A helical minibinder for the ribonuclease P protein

The surface covered by this binder lies on the protein component of ribonuclease P from Alphaproteobacteria. It is assembled from helices, strands and loops, and it combines hydrophobic side chains with many positively charged lysines and arginines. The binder is a helical miniprotein of 67 residues.

Target sequence: MGVIKKRRDFLAMRGAAKAHAPSFLMLARENPENGPESRLGLTVTKKLGGAVVRNRIRRRLRAAAREVFPAHAAPGTDYVLVARKAAYARNYAMLLDDMKRALLRLSRSTT

Starting binder sequence: SLEEELEAVLERGKAVIRKNPNPSEALDKAISIVESFFDENGIDDSDEAQDLLIEAILDFEAIAENQ

Computed backbone of the complex, before any changes:
Amino acid sequence: MGVIKKRRDFLAMRGAAKAHAPSFLMLARENPENGPESRLGLTVTKKLGGAVVRNRIRRRLRAAAREVFPAHAAPGTDYVLVARKAAYARNYAMLLDDMKRALLRLSRSTT
Amino acid sequence: SLEEELEAVLERGKAVIRKNPNPSEALDKAISIVESFFDENGIDDSDEAQDLLIEAILDFEAIAENQ
Repeated sequence: MGVIKKRRDFLAMRGAAKAHAPSFLMLARENPENGPESRLGLTVTKKLGGAVVRNRIRRRLRAAAREVFPAHAAPGTDYVLVARKAAYARNYAMLLDDMKRALLRLSRSTT
Repeated sequence: SLEEELEAVLERGKAVIRKNPNPSEALDKAISIVESFFDENGIDDSDEAQDLLIEAILDFEAIAENQ
């Protein structure tokens, strides 16, 4: 599972498929340049809180993604998780379930 | 200040979308305005800059979809 870091790759998320969840918005876009690999970007803006709050949100979303994406992410696909405030304290098992459900919804939206 | 200029640039992008009935063309123009601002001001590919870019794209898309 790779990491998205380049401005160009974030710009390419324009028009991406979207799945809304309480703790995040998930964006998904097929990227042929990846070959079979999937990549993940994470957006945690300053409006969500101070550095301590944002770092906790990052850790929780990254941990959940590490557990969920390997089995559920589509190959050759770039994903961006746009954090929401609820990511700070949402029950972790529910966060995992939300993420699995979001990935399922996005697989239904392809084509 | 740079922050005030960025806010103005974002509002210009939103105005472009509200005035243009073609959502794809309007989005292209609005995003281009933000990109030019980043380039003209030497704003790097930092996590903060990429966060702002994604947020701008989503805001523009929401306006375009609600017209």

The target offers nonpolar surface at F10, L11 and M13 on a helix, and at L25, L27, T43 and V82 on strands. Its basic residues at the site include R7, R14, K18, K46 and K47. The starting binder meets this surface with its second and third helices.

All structures and binding outcomes described here are computational predictions, not measurements. Each variant adds one binder mutation to the baseline, meaning the best design so far, and is judged against it.

1. With I54T, the binder is predicted to bind the target less avidly. I54, on helix 3, rests against target F10, M13 and T43, reaching both helix and strand. Threonine keeps the branched shape but is smaller and more polar, so it probably covers this patch less well. The variant cannot be placed reliably on the target, and I54 stays.

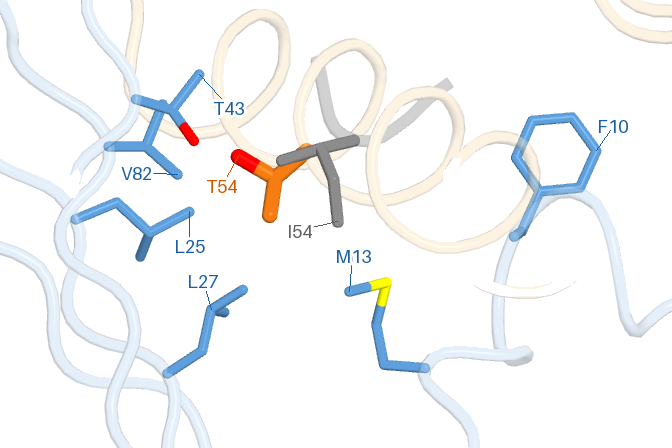
The I54T site with target F10, M13, L25, L27, T43 and V82, showing the old side chain in gray, the new one in orange and target residues in blue. These views use one predicted model apiece and draw its polar contacts as dashes; the text counts only contacts that most of the models share.

2. Once D51V is made, the modelled interaction is severely undermined. D51 on helix 3 lies against target T43, with no salt bridge to account for so large an effect. The branched valine may fit poorly or weaken the helix, but without a trustworthy model of the complex the cause remains open. The aspartate is kept.

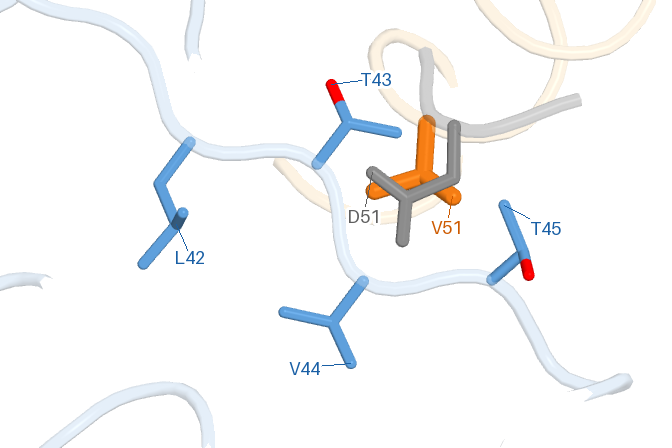
The D51V site beside target L42, T43, V44 and T45.

3. Next to the baseline, the E55F variant is expected to bind far worse. E55, also on helix 3, touches target T45 and forms a salt bridge with target K47. Phenylalanine cannot supply that charge pairing and brings a bulky ring to a polar spot, which plausibly explains the loss. Its own contacts are uncertain, and the mutation is dropped.

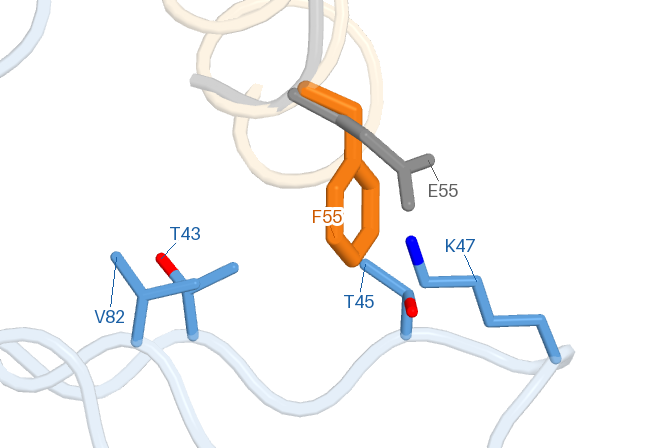
The E55F variant laid onto the baseline pose, with target T43, T45, K47 and V82.

4. The model estimates that E61D diminishes binding. From helix 3, E61 makes both a hydrogen bond to the backbone of target G15 and a salt bridge with target K18. Aspartate has the same charge but is one methylene shorter, which suggests that reach matters here. No dependable bound arrangement emerges to confirm this, and E61 remains.

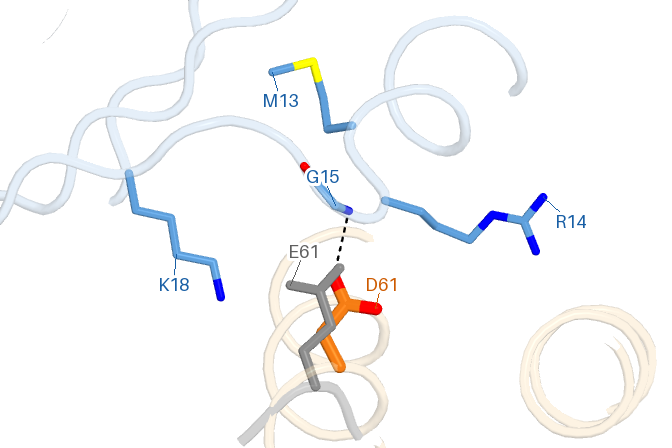
The E61D site near target M13, R14, G15 and K18.

5. When F38R is evaluated, it hurts predicted binding badly. F38 on helix 2 lies against target R7, and an aromatic ring is a good partner for the long chain and flat charged end of an arginine. The mutation removes the ring and probably sets two positive charges side by side, although the variant's position is unresolved. The baseline keeps F38.

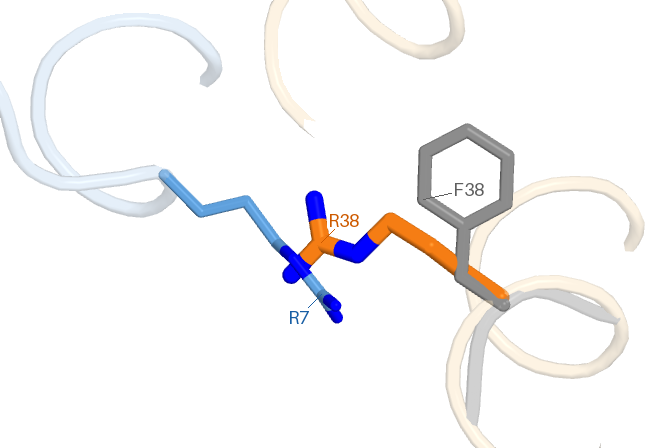
The F38R variant laid onto the baseline pose, with target R7.

6. The D28N variant is computed to bind about as tightly as the baseline. The salt bridge from D28 on helix 2 to target R14 becomes a hydrogen bond from the asparagine. A neutral polar partner therefore seems sufficient at this position. With no gain to offer, the mutation is not carried forward.

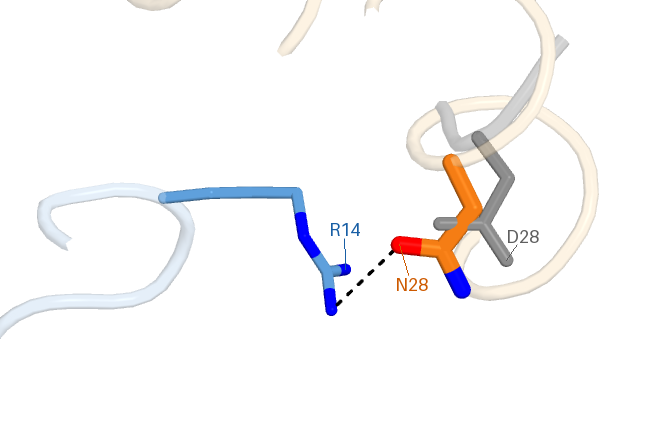
The D28N site and target R14.

7. With I57Q, the binder may well bind much as before, according to the model. I57 on helix 3 contacts target L11 and R14, whereas the glutamine contacts target F10 and the binder sits differently on the target. The similar outcome thus belongs to another arrangement and does not show that glutamine can do the job of isoleucine in the original one. I57 is retained.

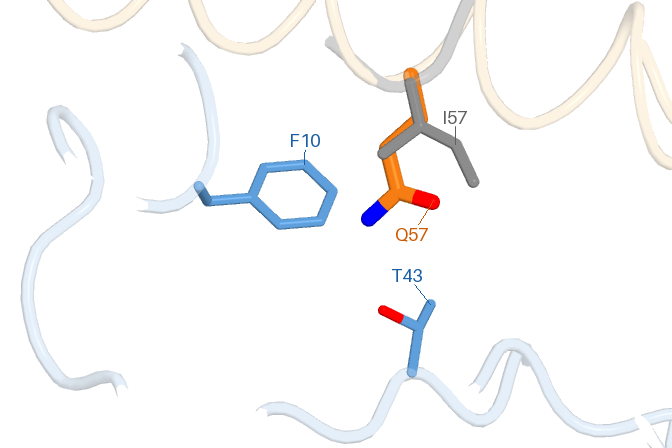
The I57Q site with target F10 and T43, the baseline binder laid onto the variant's pose.

8. Once D51Y is made, the predicted interaction is weakened, though less severely than with valine. The contact of D51 with target T43 has no clear successor, because the model cannot settle the variant's placement. Both a branched aliphatic residue and a large aromatic one fall short, suggesting a preference for a small polar or acidic side chain. D51 again stays.

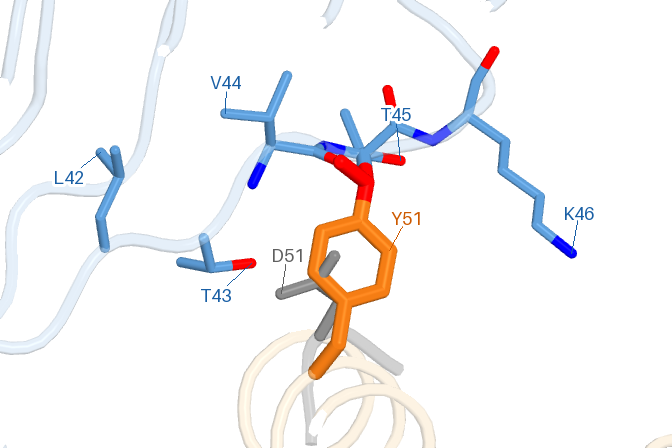
The D51Y site with target L42, T43, V44, T45 and K46.

9. Compared with the baseline, the Q50W variant is predicted to bind far worse. Q50, early in helix 3, fits against target R7 and F10. The rigid indole may be unable to substitute for a slender, flexible side chain with an amide tip. The modelled complex is too uncertain to test that reading, and the mutation is discarded.

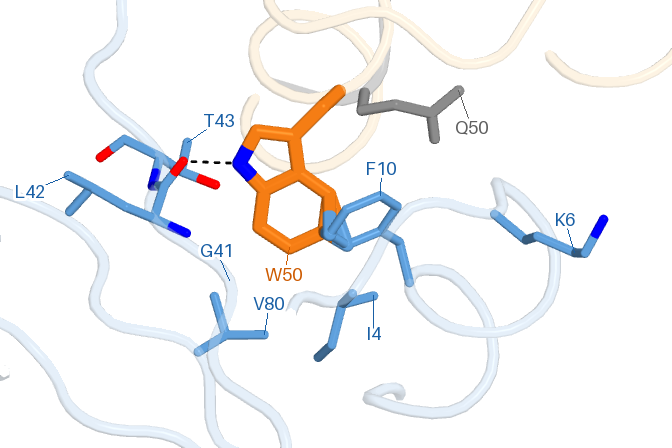
The Q50W site among target residues including K6, F10, T43 and V80.

10. The model estimates that S24K leaves binding essentially unchanged. S24 on helix 2 shares a backbone hydrogen bond with target R14, while the lysine makes no lasting contact with the target. That bond appears dispensable, and the baseline stays as it is.

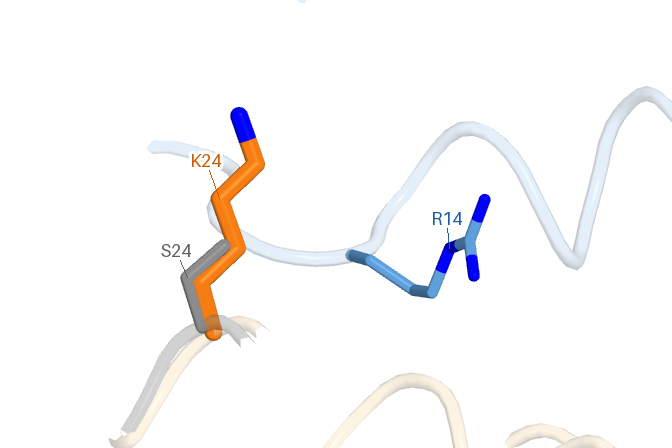
The S24K site and target R14.

11. On evaluation, A15E neither helps nor hurts predicted binding. Position 15 belongs to binder helix 1, and neither alanine nor glutamate engages the target steadily from there. Extra negative charge away from the interface seems to bring little, even against a basic target. The mutation is not adopted.

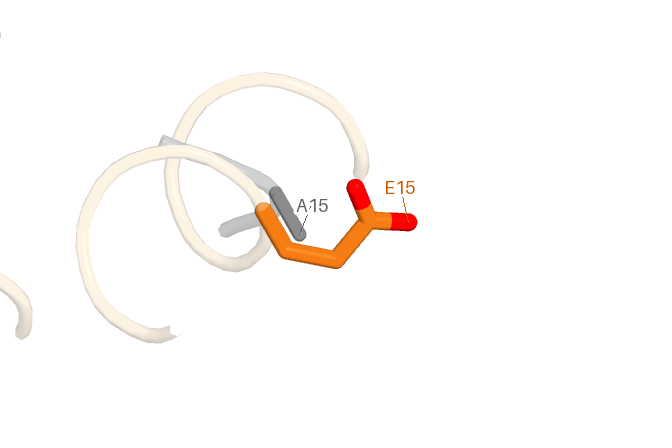
The A15E site, with no target residue near enough to be drawn.

12. The L58G variant is computed to bind much less tightly than the baseline. L58 on helix 3 covers target L25, L27 and V82, a hydrophobic cluster on the strands. Glycine has no side chain to bury there and also tends to destabilize helices, so either effect could contribute. The model finds no convincing placement for the variant, and L58 is kept.

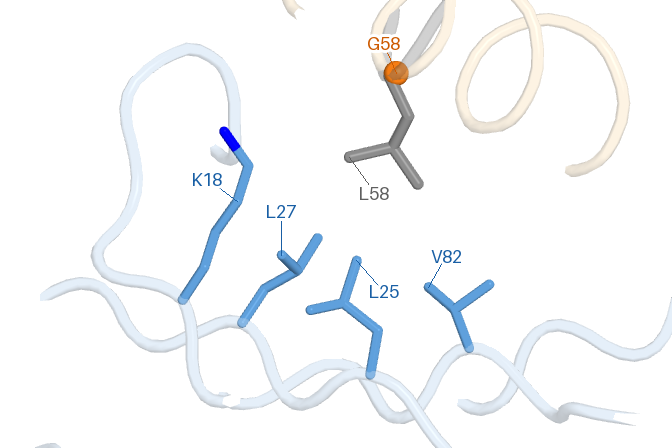
The L58G variant laid onto the baseline pose, with target K18, L25, L27 and V82.

13. With I31L, the binder is predicted to bind more avidly. I31 on helix 2 touches target R14; leucine keeps that contact and also reaches target L11. Binder L27 now settles against R14 as well. Since leucine and isoleucine are isomers, the gain probably comes from shape, with the branch moved one carbon farther from the backbone. This variant becomes the baseline.

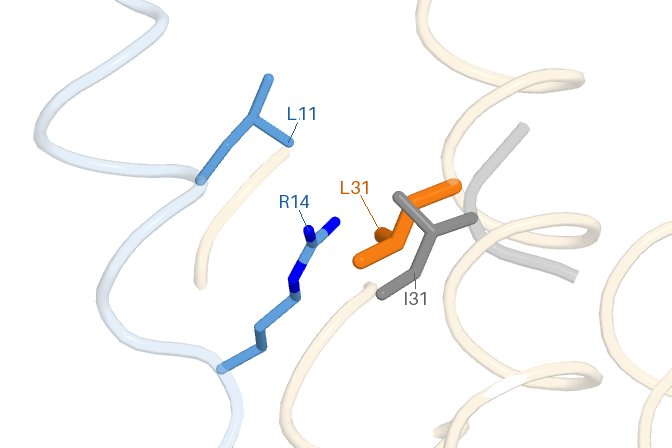
The I31L site with target L11 and R14.

14. Once D28E is made, the modelled interaction is preserved at about the level of the new baseline. Glutamate keeps the salt bridge with target R14 and adds packing against it. Elsewhere, binder Q50 gains contact with target R7 but loses a hydrogen bond to the backbone of target K5, and binder D45 loses contact with R7. These changes may offset one another, and D28 is retained.

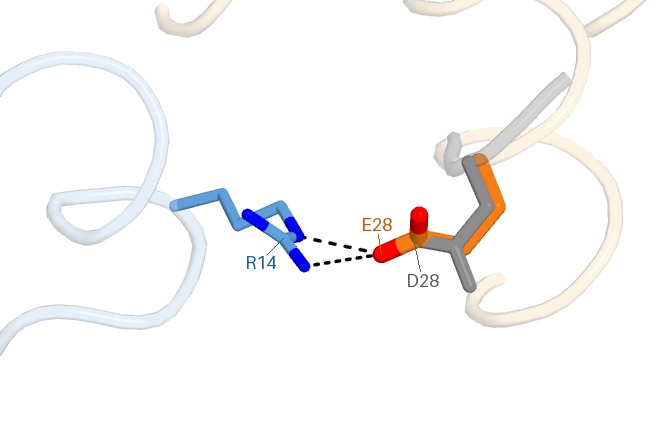
The D28E site and target R14.

15. Next to the baseline, the L53Q variant is expected to bind worse. L53 on helix 3 lies against target R7 and L11, but glutamine keeps only the contact with R7. A polar amide is a poor match for a leucine side chain, so lost hydrophobic contact is the likely cause. The mutation is set aside.

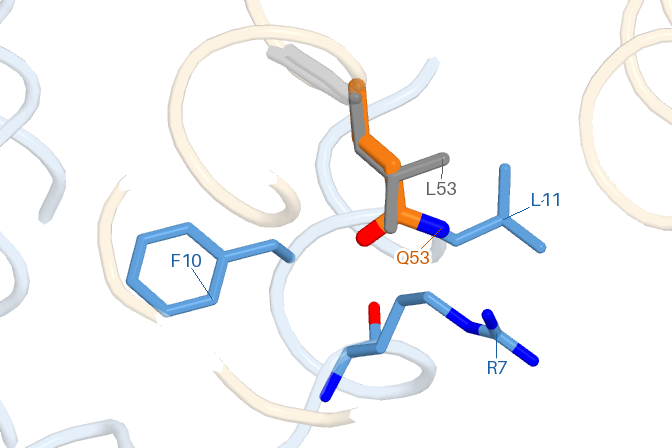
The L53Q site with target R7, F10 and L11.

16. The model estimates that E35I makes no appreciable difference to binding. In the baseline, E35 on helix 2 touches target R7 and L11 and forms a salt bridge with R7. Isoleucine touches both without the charge pairing, while binder L27 and D45 lose their contacts with target R14 and R7, respectively. A better nonpolar match to L11 may compensate. The baseline is unchanged.

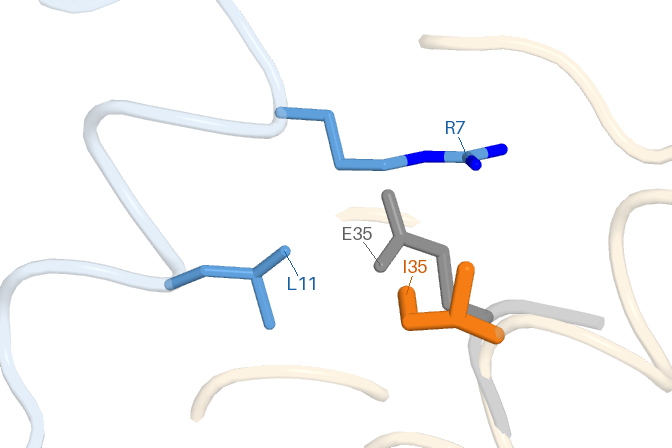
The E35I site with target R7 and L11.

17. When L53V is evaluated, it helps predicted binding greatly. Valine keeps the leucine's contacts with target R7 and L11 and adds target F10, while binder Q50 gains contacts with target K6 and R7. The shorter side chain may let helix 3 seat more closely. Taken with L53Q, this points to a position that favors a compact, nonpolar residue. L53V joins I31L in the baseline.

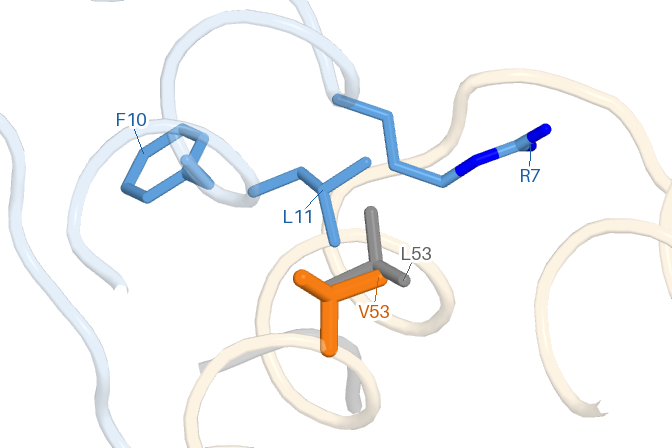
The L53V site with target R7, F10 and L11.

18. The Q50L variant is computed to bind far less tightly than the baseline. Q50 hydrogen-bonds to the backbone of target K5 while lying against target K6, R7 and F10. Leucine touches K5, R7 and F10, but its side chain cannot make that bond. Binder L31 also loses contact with target L11, and a new salt bridge from binder D45 to target R7 does not make up the difference. Together with Q50W, this suggests that the amide matters, and Q50 stays.

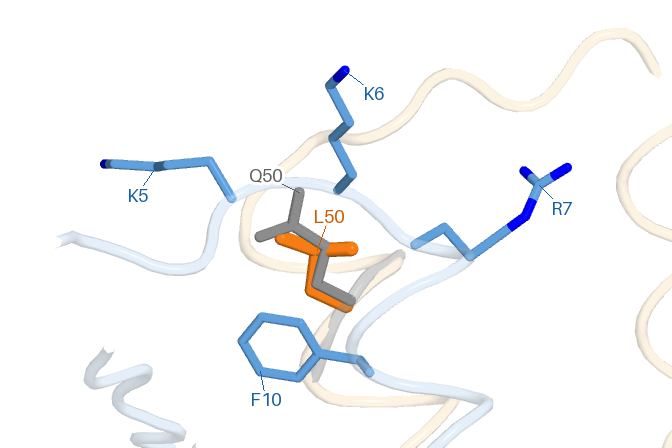
The Q50L site with target K5, K6, R7 and F10.

The best design overall is I31L/L53V. It is predicted to bind far better than the starting binder, and its interface is modelled with confidence.

Final binder sequence: SLEEELEAVLERGKAVIRKNPNPSEALDKALSIVESFFDENGIDDSDEAQDLVIEAILDFEAIAENQ

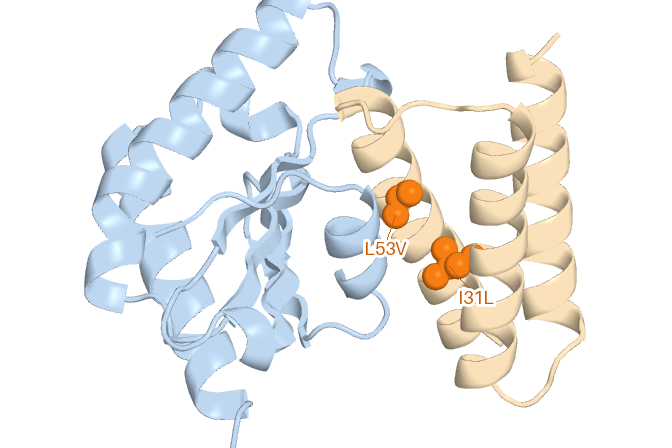
The whole final complex, with the target in pale blue, the binder in pale orange and the I31L/L53V side chains as orange spheres.

The predictions favor a binder that covers the target's hydrophobic patches with closely fitted aliphatic side chains. Binder L31, V53, I54 and I57 gather around the target helix bearing F10, L11 and M13, while binder L58 reaches target L25 and V82 on the strands. Shape counts for much here: both predicted gains come from exchanging one aliphatic residue for another, and the larger comes from a smaller side chain.

Around this core, the predictions favor specific partners for the target's basic side chains and exposed backbone. These are a glutamine at binder position 50 for the backbone of target K5, a glutamate at 55 for target K47, a glutamate at 61 long enough to reach target G15 and K18, and an aromatic ring at 38 against target R7. Aspartate is preferred at 51, although its contacts do not explain why. Binder D39, E48 and E65 add modelled salt bridges whose importance is untested, while positions 15, 24, 28 and 35 tolerate the substitutions tried without benefiting from them.

The changes to avoid, on this computed evidence, are polar residues at binder positions 53 and 54, loss of the side chain at 58, a shorter acid at 61, a positive charge at 38, and hydrophobic or aromatic replacements for the polar residues at 50, 51 and 55.